# What Does the DUF7716 Domain Want from a Nanobody?

The target is a DUF7716 domain-containing protein from Burkholderiales, with the sequence: MKTYRSVQDLLDELDSLDWDSALFVDHRAWMADPWHAEILLLEGDDELEDVAPGTHLPKIAKSRNMRQLFDMQTFRGIVEFERRRNSTASLADIVFAVNYYREMDDFYDPQD

The starting binder is a nanobody, numbered sequentially like the target: EVQLVESGGGLVQAGGSLRLSCVASGITVSSSYIAWYRQPPGNERDWVATIFLSSIEYADSVKGRFTVSRDNAKNTLYLQMNSLEPEDTATYYCWDLRADIWGQGTLVTVSS

Backbone model:
């Protein structure tokens, strides 16, 4: 289990993170301040499969009022797509693309 | 060249209502990640609400009393404030994520 206090700190480690991990946030904290919202990383079966009864939500995420933001494969895909599309993508551009995918279930591409 | 211009603030008695406007230029409100914040006198800015595509989230302190809406034809975001309390006294700002731009603010004073 890891905790990030900023999206930038998460992005700095992104390439070293486990493909079988997932990211969790408090949805309101994320919508209020995505720059400083706490991000919980859960890794492996021990953390991800210890779920609350009748749900797929890990107990540790539920106890923190968190919901899954993305699995690591999807999150990396969003970041990679945005960086290929925009070689100078800012942190704000990445967060926008993440929120776009969350709403639309598709990559952000303004040319579509 | 992104600009956000807030208006609609004023003096209102407790229990009253106001509607604030945030007129945008250089961005399209319907596809932008925009938030309302407020800064009470002598305090830091507090998050009020965020709108992005079909998602709208509110701070617990205003939920059920404040409503965010858009007029896409006017490229304008609204904050309808009902059941106002003296604690709602603040300068209200709108903010755009991607541009990282704030408006000049509009003052709301709620008297007892």
């Amino acid at each position: 289990m890891k905790t990030y206090r900023s999206v930038q700190d998460l992005l700095d480690e992104l390439d070293s993170l486990d493909w079988d991990s997932a990211l969790f946030v408090d949805h309101r904290a994320w919508m209020a301040d995505p720059w400083h919202a706490e991000i919980l990383l859960l890794e492996g079966d021990d953390e991800l499969e210890d779920v609350a009864p009748g749900t797929h939500l890990p107990k540790i995420a539920k106890s923190r009022n968190m919901r899954q933001l993305f699995d690591m494969q999807t999150f990396r895909g969003i970041v990679e797509f945005e960086r290929r599309r925009n070689s100078t993508a800012s942190l704000a551009d990445i967060v926008f693309a993440v929120n776009y995918y969350r709403e639309m279930d598709d990559f952000y591409d303004p040319q579509d | 060249e992104v600009q956000l211009v807030e208006s609609g603030g004023g003096l209102v008695q407790a229990g009253g209502s106001l509607r604030l406007s945030c007129v945008a230029s250089g961005i399209t409100v319907s596809s932008s990640y925009i938030a309302w914040y407020r800064q009470p006198p002598g305090n830091e800015r507090d998050w009020v609400a965020t709108i992005f595509l079909s998602s709208i989230e509110y701070a617990d302190s205003v939920k059920g009393r404040f409503t965010v809406s858009r007029d896409n034809a006017k490229n304008t975001l609204y904050l309808q404030m009902n059941s106002l309390e003296p604690e709602d006294t603040a300068t209200y700002y709108c903010w755009d994520l991607r541009a990282d731009i704030w408006g000049q603010g509009t003052l709301v004073t709620v008297s007892s």

Structures and outcomes here are all computed: each effect comes from a structure prediction model's view of the interface, and no experiment has confirmed any of them.

## CDR2 and CDR3 Against the Target's Helices

Problem. Ser55 sits in the binder's CDR2. Would S55T likely compromise the hold of the binder on the target?

Solution. Unlikely; the predicted hold stays about the same, and the starting design remains the incumbent. Ser55 hydrogen-bonds to the target's Glu103. Thr55 keeps that bond and adds packing on the target's Met31. Both side chains carry a hydroxyl, which probably explains the small difference.

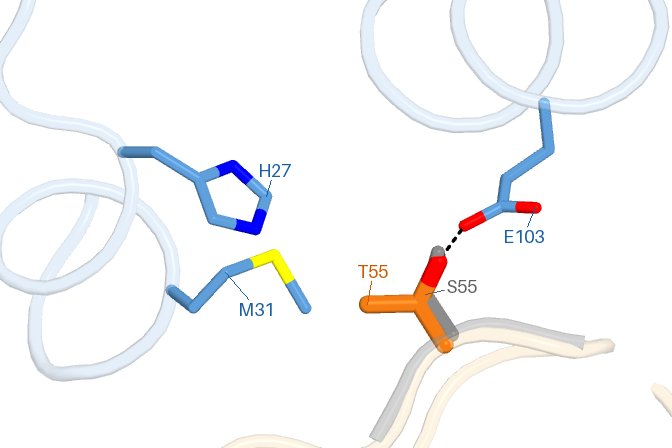
Close-up of S55T, with the target's His27, Met31 and Glu103. In every panel, a dashed line is a polar contact in that particular model; the description keeps to bonds found in a majority of the models.

Problem. Arg98 lies in CDR3. Categorise R98W: affinity-enhancing, affinity-reducing, or affinity-neutral.

Solution. Affinity-reducing, by a large predicted margin, so the incumbent stays. Arg98 forms a salt bridge with the target's Asp93, packs on Phe96 and hydrogen-bonds to Tyr108, despite having the like-charged Arg85 nearby. With Trp98 the model finds no placement it trusts, so there are no new contacts to read. The loss of a positive charge beside Asp93 is a likely reason.

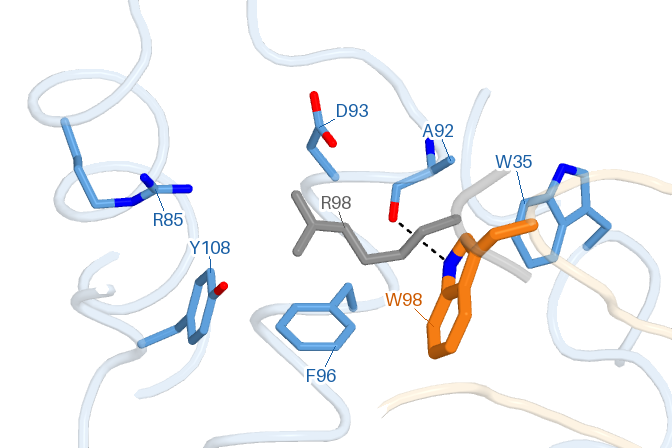
Close-up of R98W, with the target's Trp35, Arg85, Ala92, Asp93, Phe96 and Tyr108.

Problem. Phe52 is another CDR2 residue. Say what F52L does to the interaction with the target.

Solution. It is predicted to loosen the interaction, and the mutation is not kept. Phe52 packs on the target's Phe96, Asn99, Tyr100 and Glu103, whereas Leu52 packs on Asn99 alone. The binder's Leu97 also loses its packing on Phe96. Leucine lacks the flat aromatic ring, which probably leaves this patch less well covered.

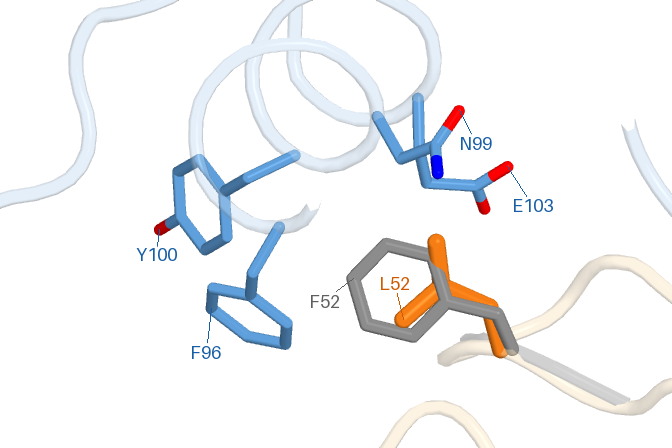
Close-up of F52L, with the target's Phe96, Asn99, Tyr100 and Glu103.

Problem. Return to Arg98 with a different replacement. Would R98K likely compromise the hold of the binder on the target?

Solution. Unlikely; the hold is expected to stay about the same, and the incumbent is unchanged. Lys98 retains the salt bridge with the target's Asp93 and the packing on Phe96, but loses the hydrogen bond to Tyr108. The shared positive charge seems to matter more here than that bond.

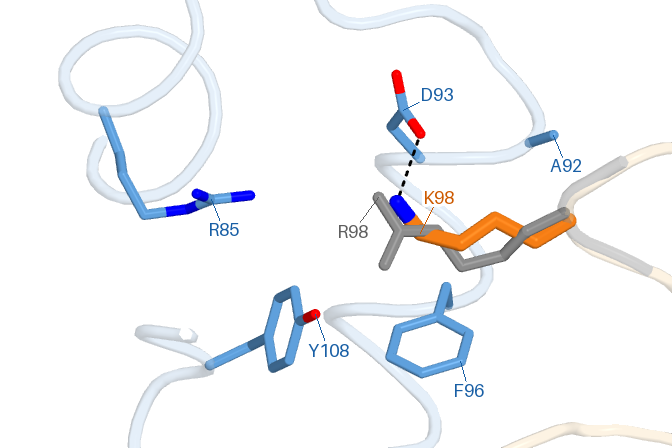
Close-up of R98K, with the target's Arg85, Ala92, Asp93, Phe96 and Tyr108.

Problem. Now Phe52 becomes small and polar. Categorise F52S: affinity-enhancing, affinity-reducing, or affinity-neutral.

Solution. Affinity-reducing, the model predicts, so Phe52 stays. Ser52 gives up all the packing of Phe52 and makes a hydrogen bond to the target's Glu103 instead. The binder's Tyr33 shifts too, trading its contacts with Met31 for new ones with Phe96, Asn99 and Glu103. Polar bonds apparently do not make up for the missing aromatic bulk.

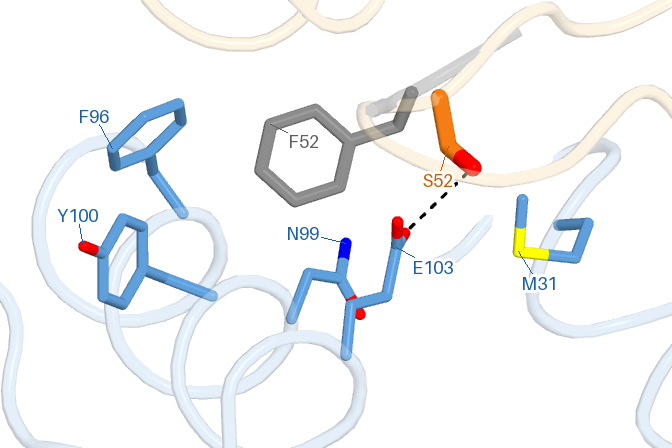
Close-up of F52S, with the target's Met31, Phe96, Asn99, Tyr100 and Glu103.

Problem. Ser54 neighbours these residues in CDR2. Say what S54H does to the interaction with the target.

Solution. Nothing notable; the interaction is predicted to hold at about the same strength, and the incumbent stays. Ser54 hydrogen-bonds to the target's Glu103, while His54 only grazes that residue. The binder's Ser55 also bonds to Glu103, which may make the Ser54 bond dispensable.

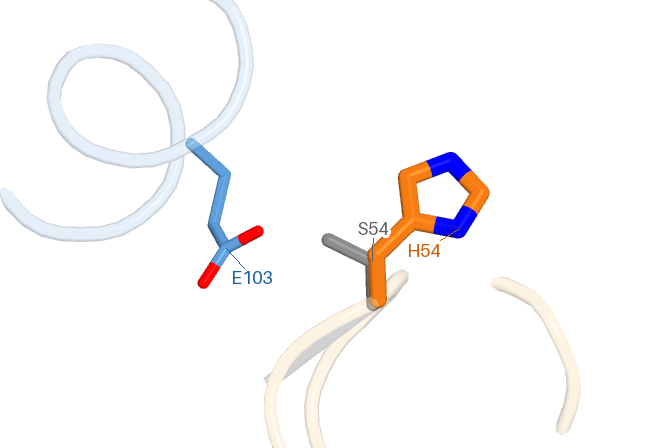
Close-up of S54H, with the target's Glu103.

Problem. Arg98 is exchanged for a ring that can still form hydrogen bonds. Would R98H likely compromise the hold of the binder on the target?

Solution. Yes, likely compromising it severely, so Arg98 remains. As with R98W, the model reaches no trustworthy placement, and the fate of the contacts with Asp93, Phe96 and Tyr108 cannot be read. Histidine is mostly uncharged at neutral pH, so a weakened attraction to Asp93 is a reasonable inference.

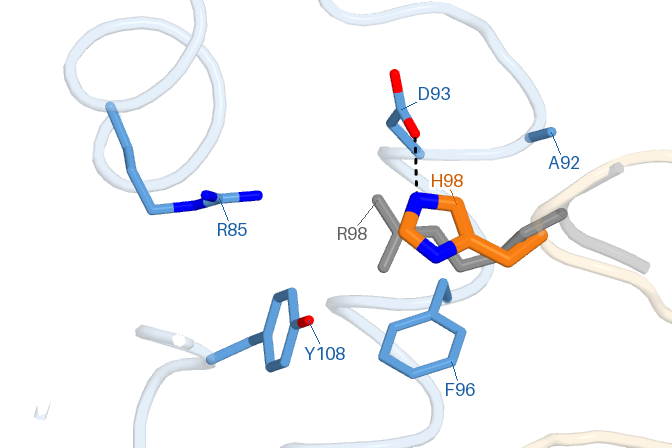
Close-up of R98H, with the target's Arg85, Ala92, Asp93, Phe96 and Tyr108.

## CDR1 and the Residues Around It

Problem. Tyr33 is in CDR1. Categorise Y33W: affinity-enhancing, affinity-reducing, or affinity-neutral.

Solution. Affinity-enhancing, by prediction, and the Y33W mutant becomes the incumbent. Tyr33 packs on the target's Met31 and Asn99, with a side-chain hydrogen bond to the backbone of Met31. Trp33 loses that bond but packs on Pro34 as well as Met31 and Asn99. Elsewhere, the backbone of the binder's Tyr58 gains a hydrogen bond to Arg28. The larger aromatic surface probably outweighs the lost bond.

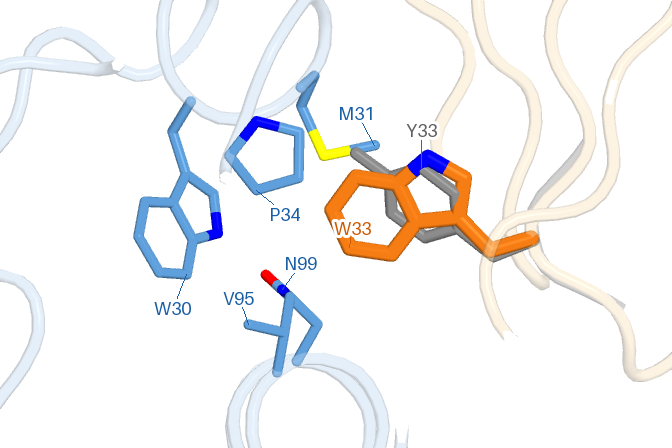
Close-up of Y33W, with the target's Trp30, Met31, Pro34, Val95 and Asn99.

Problem. With Trp33 in place, F52L is tried again. Say what F52L does to the interaction with the target.

Solution. It loosens the interaction, according to the model, and Phe52 is retained. Leu52 now packs on the target's Met31, Phe96 and Asn99, but still misses Tyr100 and Glu103. Trp33 loses Met31, while the binder's Leu97 swaps Trp35 and Val95 for Pro34. The new neighbour does not appear to remove the need for an aromatic ring at position 52.

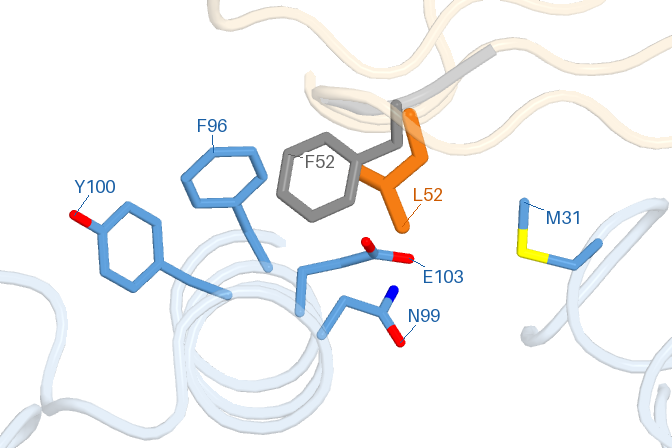
Close-up of F52L beside Trp33, with the target's Met31, Phe96, Asn99, Tyr100 and Glu103.

Problem. Ser32 sits next to Trp33 in CDR1. Would S32F likely compromise the hold of the binder on the target?

Solution. Unlikely; the predicted hold stays about the same, and the incumbent keeps Ser32. Ser32 has only a marginal contact with the target's Phe96, and Phe32 has no steady contact at all. Trp33 does rearrange, exchanging Met31 and Asn99 for Trp35 and Phe96. Added aromatic bulk probably brings little when it does not rest on the target.

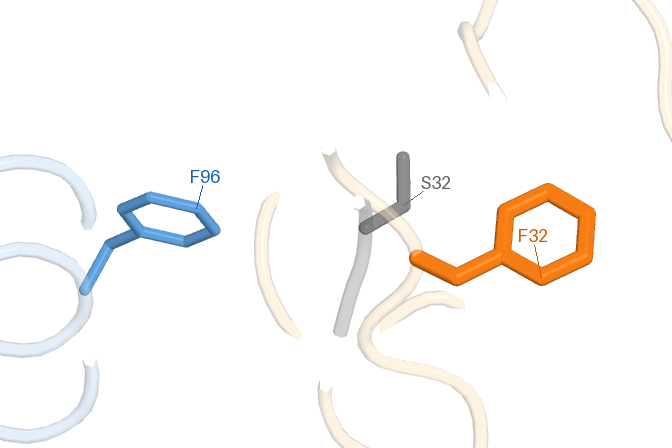
Close-up of S32F, with the target's Phe96.

Problem. Phe52 is replaced by a branched aliphatic residue. Categorise F52I: affinity-enhancing, affinity-reducing, or affinity-neutral.

Solution. Affinity-reducing, in the model's estimate, so the mutation is dropped. Ile52 packs on the target's Met31, Phe96 and Asn99, and like Leu52 it loses Tyr100 and Glu103. The binder's Leu53 also loses Met104. Greasiness alone seems insufficient; the ring's reach is probably what is missing.

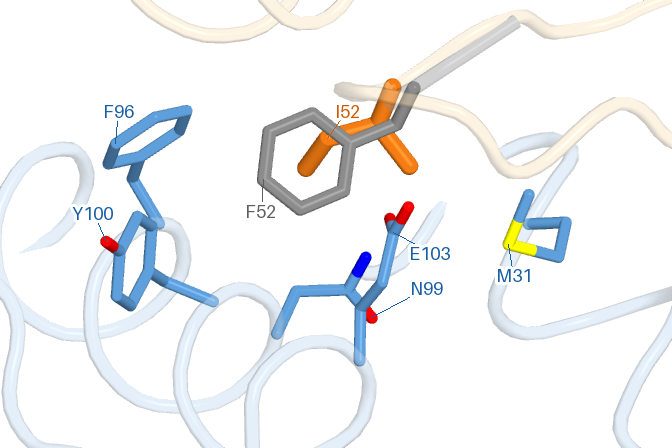
Close-up of F52I, with the target's Met31, Phe96, Asn99, Tyr100 and Glu103.

Problem. Arg98 gives way to a purely hydrophobic ring. Say what R98F does to the interaction with the target.

Solution. It is predicted to loosen the interaction, and Arg98 stays. Phe98 does find packing, on the target's Trp35, Val95 and Phe96, but it gives up the salt bridge with Asp93 and the bond to Tyr108. It also seems to displace the binder's Leu97, which loses Trp35 and Val95. Hydrophobic contact probably cannot replace the charge pairing.

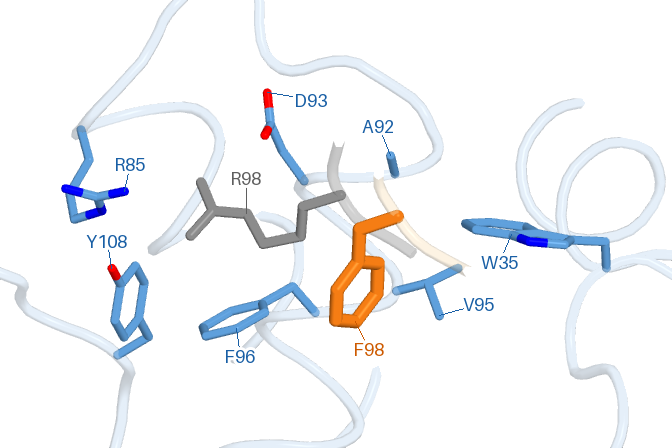
Close-up of R98F, with the target's Trp35, Arg85, Ala92, Asp93, Val95, Phe96 and Tyr108.

## The Aromatic Patch Under CDR3 and CDR2

Problem. Leu97 is Arg98's neighbour in CDR3. Would L97F likely compromise the hold of the binder on the target?

Solution. Unlikely; the hold would probably tighten by a large margin, and L97F joins Y33W in the new incumbent. Leu97 packs on the target's Trp35, Val95 and Phe96; Phe97 keeps all three and adds Pro34 and Ala92. Trp33 gains packing on Trp30 and Phe96 and a bond to the backbone of Met31. Ser54 loses its bond to Glu103, and the binder's Glu57 its salt bridge with Arg28. A larger, aromatic side chain probably suits this hydrophobic patch better.

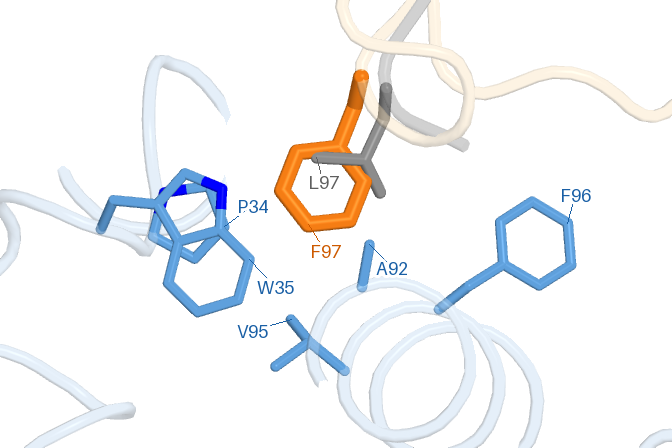
Close-up of L97F, with the target's Pro34, Trp35, Ala92, Val95 and Phe96.

Problem. In this new setting, Phe52 is cut back to a methyl group. Categorise F52A: affinity-enhancing, affinity-reducing, or affinity-neutral.

Solution. Affinity-reducing, with a large predicted loss, so Phe52 remains. Ala52 scarcely meets the target's Met31, Asn99 and Glu103. Leu53 and Ser54 gain hydrogen bonds to Glu103, yet Trp33 loses its packing on Val95 and Phe96. Alanine is probably too small to cover the surface that Phe52 covers.

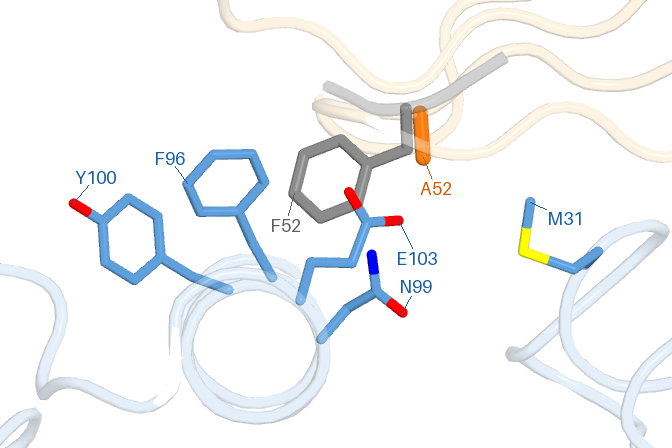
Close-up of F52A, with the target's Met31, Phe96, Asn99, Tyr100 and Glu103.

Problem. Phe97 is exchanged for a long, flexible, non-aromatic side chain. Say what F97M does to the interaction with the target.

Solution. It loosens the interaction, the model predicts, and Phe97 is kept. Met97 packs on the target's Ala32 and Pro34, and its backbone bonds to Trp35, but the packing on Ala92, Val95 and Phe96 goes. The binder's Trp95 picks up Asp33 and Trp35, while Trp33 loses its bond to Met31's backbone. Methionine has no ring, which may be why it covers this patch less well.

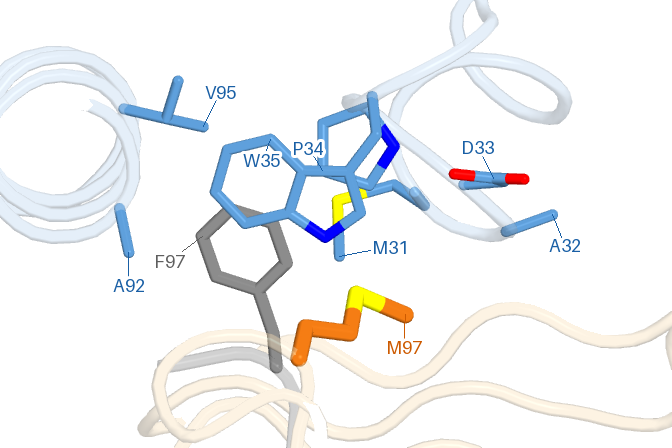
Close-up of F97M, with the target's Met31, Ala32, Asp33, Pro34, Trp35, Ala92 and Val95.

## The CDR2 Edge Near Arg28

Problem. Glu57 lies towards the end of CDR2. Would E57P likely compromise the hold of the binder on the target?

Solution. Yes, likely compromising it, so Glu57 stays. Glu57 hydrogen-bonds to the target's His27 and packs on His27, Arg28 and Met31. Pro57 keeps only the packing on Met31. Proline's side chain has neither charge nor hydrogen-bonding groups, a probable reason for the loss.

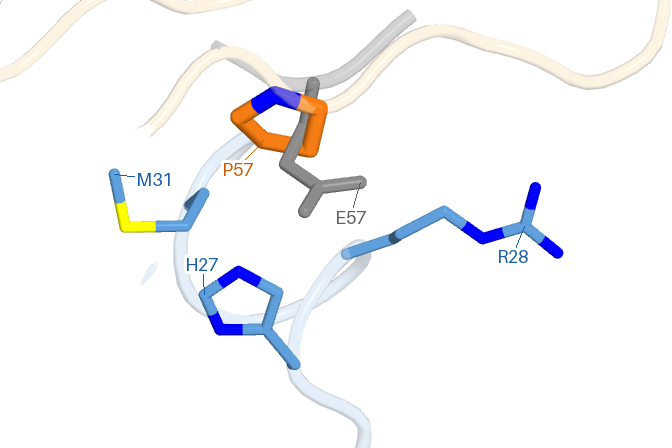
Close-up of E57P, with the target's His27, Arg28 and Met31.

Problem. Tyr58 comes next along the chain. Categorise Y58A: affinity-enhancing, affinity-reducing, or affinity-neutral.

Solution. Affinity-neutral, or close to it, by prediction, and the incumbent is unchanged. Tyr58 meets the target's Arg28 through a backbone hydrogen bond, and Ala58 only brushes past that residue. Since the tyrosine side chain makes no notable contact, trimming it probably costs little.

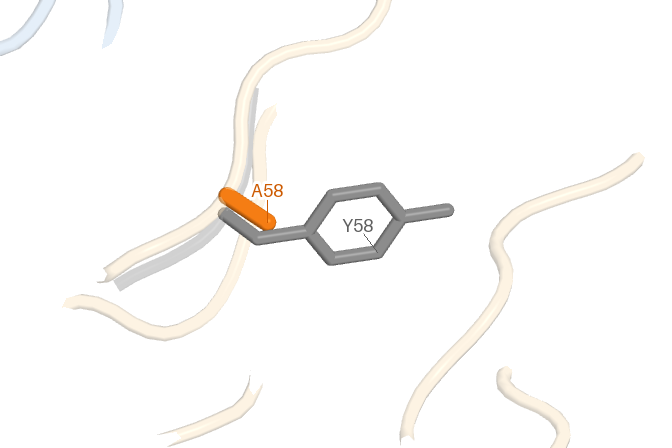
Close-up of Y58A, where no target residue is close enough to be drawn.

Problem. Glu57 has its charge reversed. Say what E57K does to the interaction with the target.

Solution. It is predicted to loosen the interaction greatly, and Glu57 is retained. Lys57 packs on the target's Met31 but loses His27 and Arg28, and the binder's Ser55 loses its bond to Glu103. Placing a positive charge near the positive Arg28 is probably unfavourable.

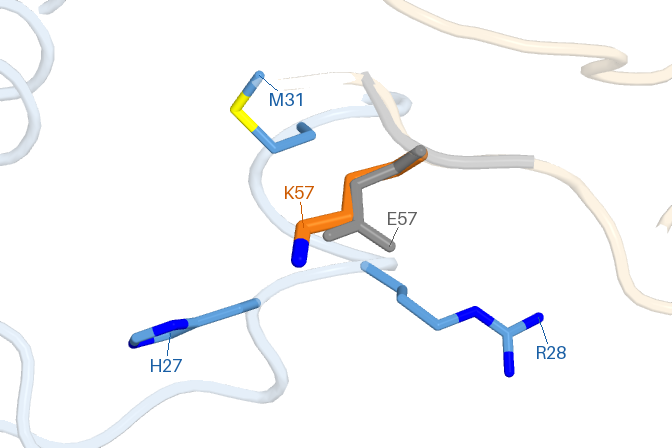
Close-up of E57K, with the target's His27, Arg28 and Met31.

## What This Target Wants from a Binder

The last incumbent is the overall best, Y33W+L97F, with a predicted hold far stronger than the starting design's: EVQLVESGGGLVQAGGSLRLSCVASGITVSSSWIAWYRQPPGNERDWVATIFLSSIEYADSVKGRFTVSRDNAKNTLYLQMNSLEPEDTATYYCWDFRADIWGQGTLVTVSS

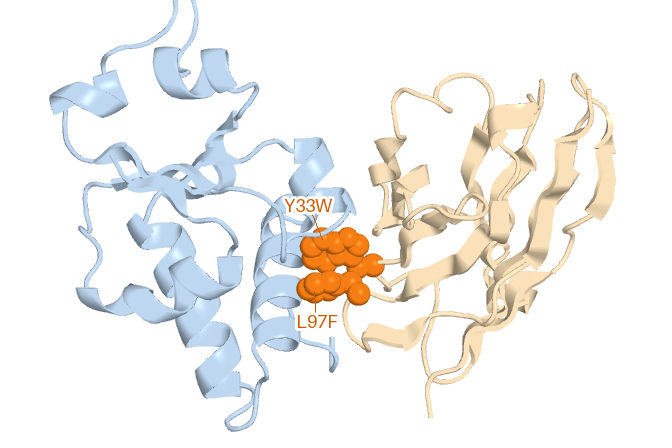
The whole final complex, with the target in pale blue, the binder in pale orange and the side chains that differ from the start as orange spheres.

The predictions favor three aromatic side chains in the binder, set against the target's mostly hydrophobic surface. Position 52 wants phenylalanine: leucine, isoleucine, serine and alanine all fare worse, and all lose the packing on Tyr100. Position 97 favors phenylalanine over leucine and methionine, over a patch that runs from Pro34 to Phe96. Position 33 favors tryptophan over tyrosine. L97F is tried only with Trp33 present, so its effect alone is unknown.

Charge matters at two places. Position 98 wants a positive side chain facing Asp93: arginine and lysine rank alike, while tryptophan, histidine and phenylalanine all fall behind. Position 57 favors glutamate near His27 and Arg28; proline weakens the predicted hold, and lysine does so far more.

Other positions look more forgiving. S55T, S54H, S32F and Y58A each leave the prediction about where it was, though each is only one substitution. The things to avoid, then, are shrinking or flattening out the aromatic contacts at 33, 52 and 97, removing the positive charge at 98, and placing a positive charge at 57.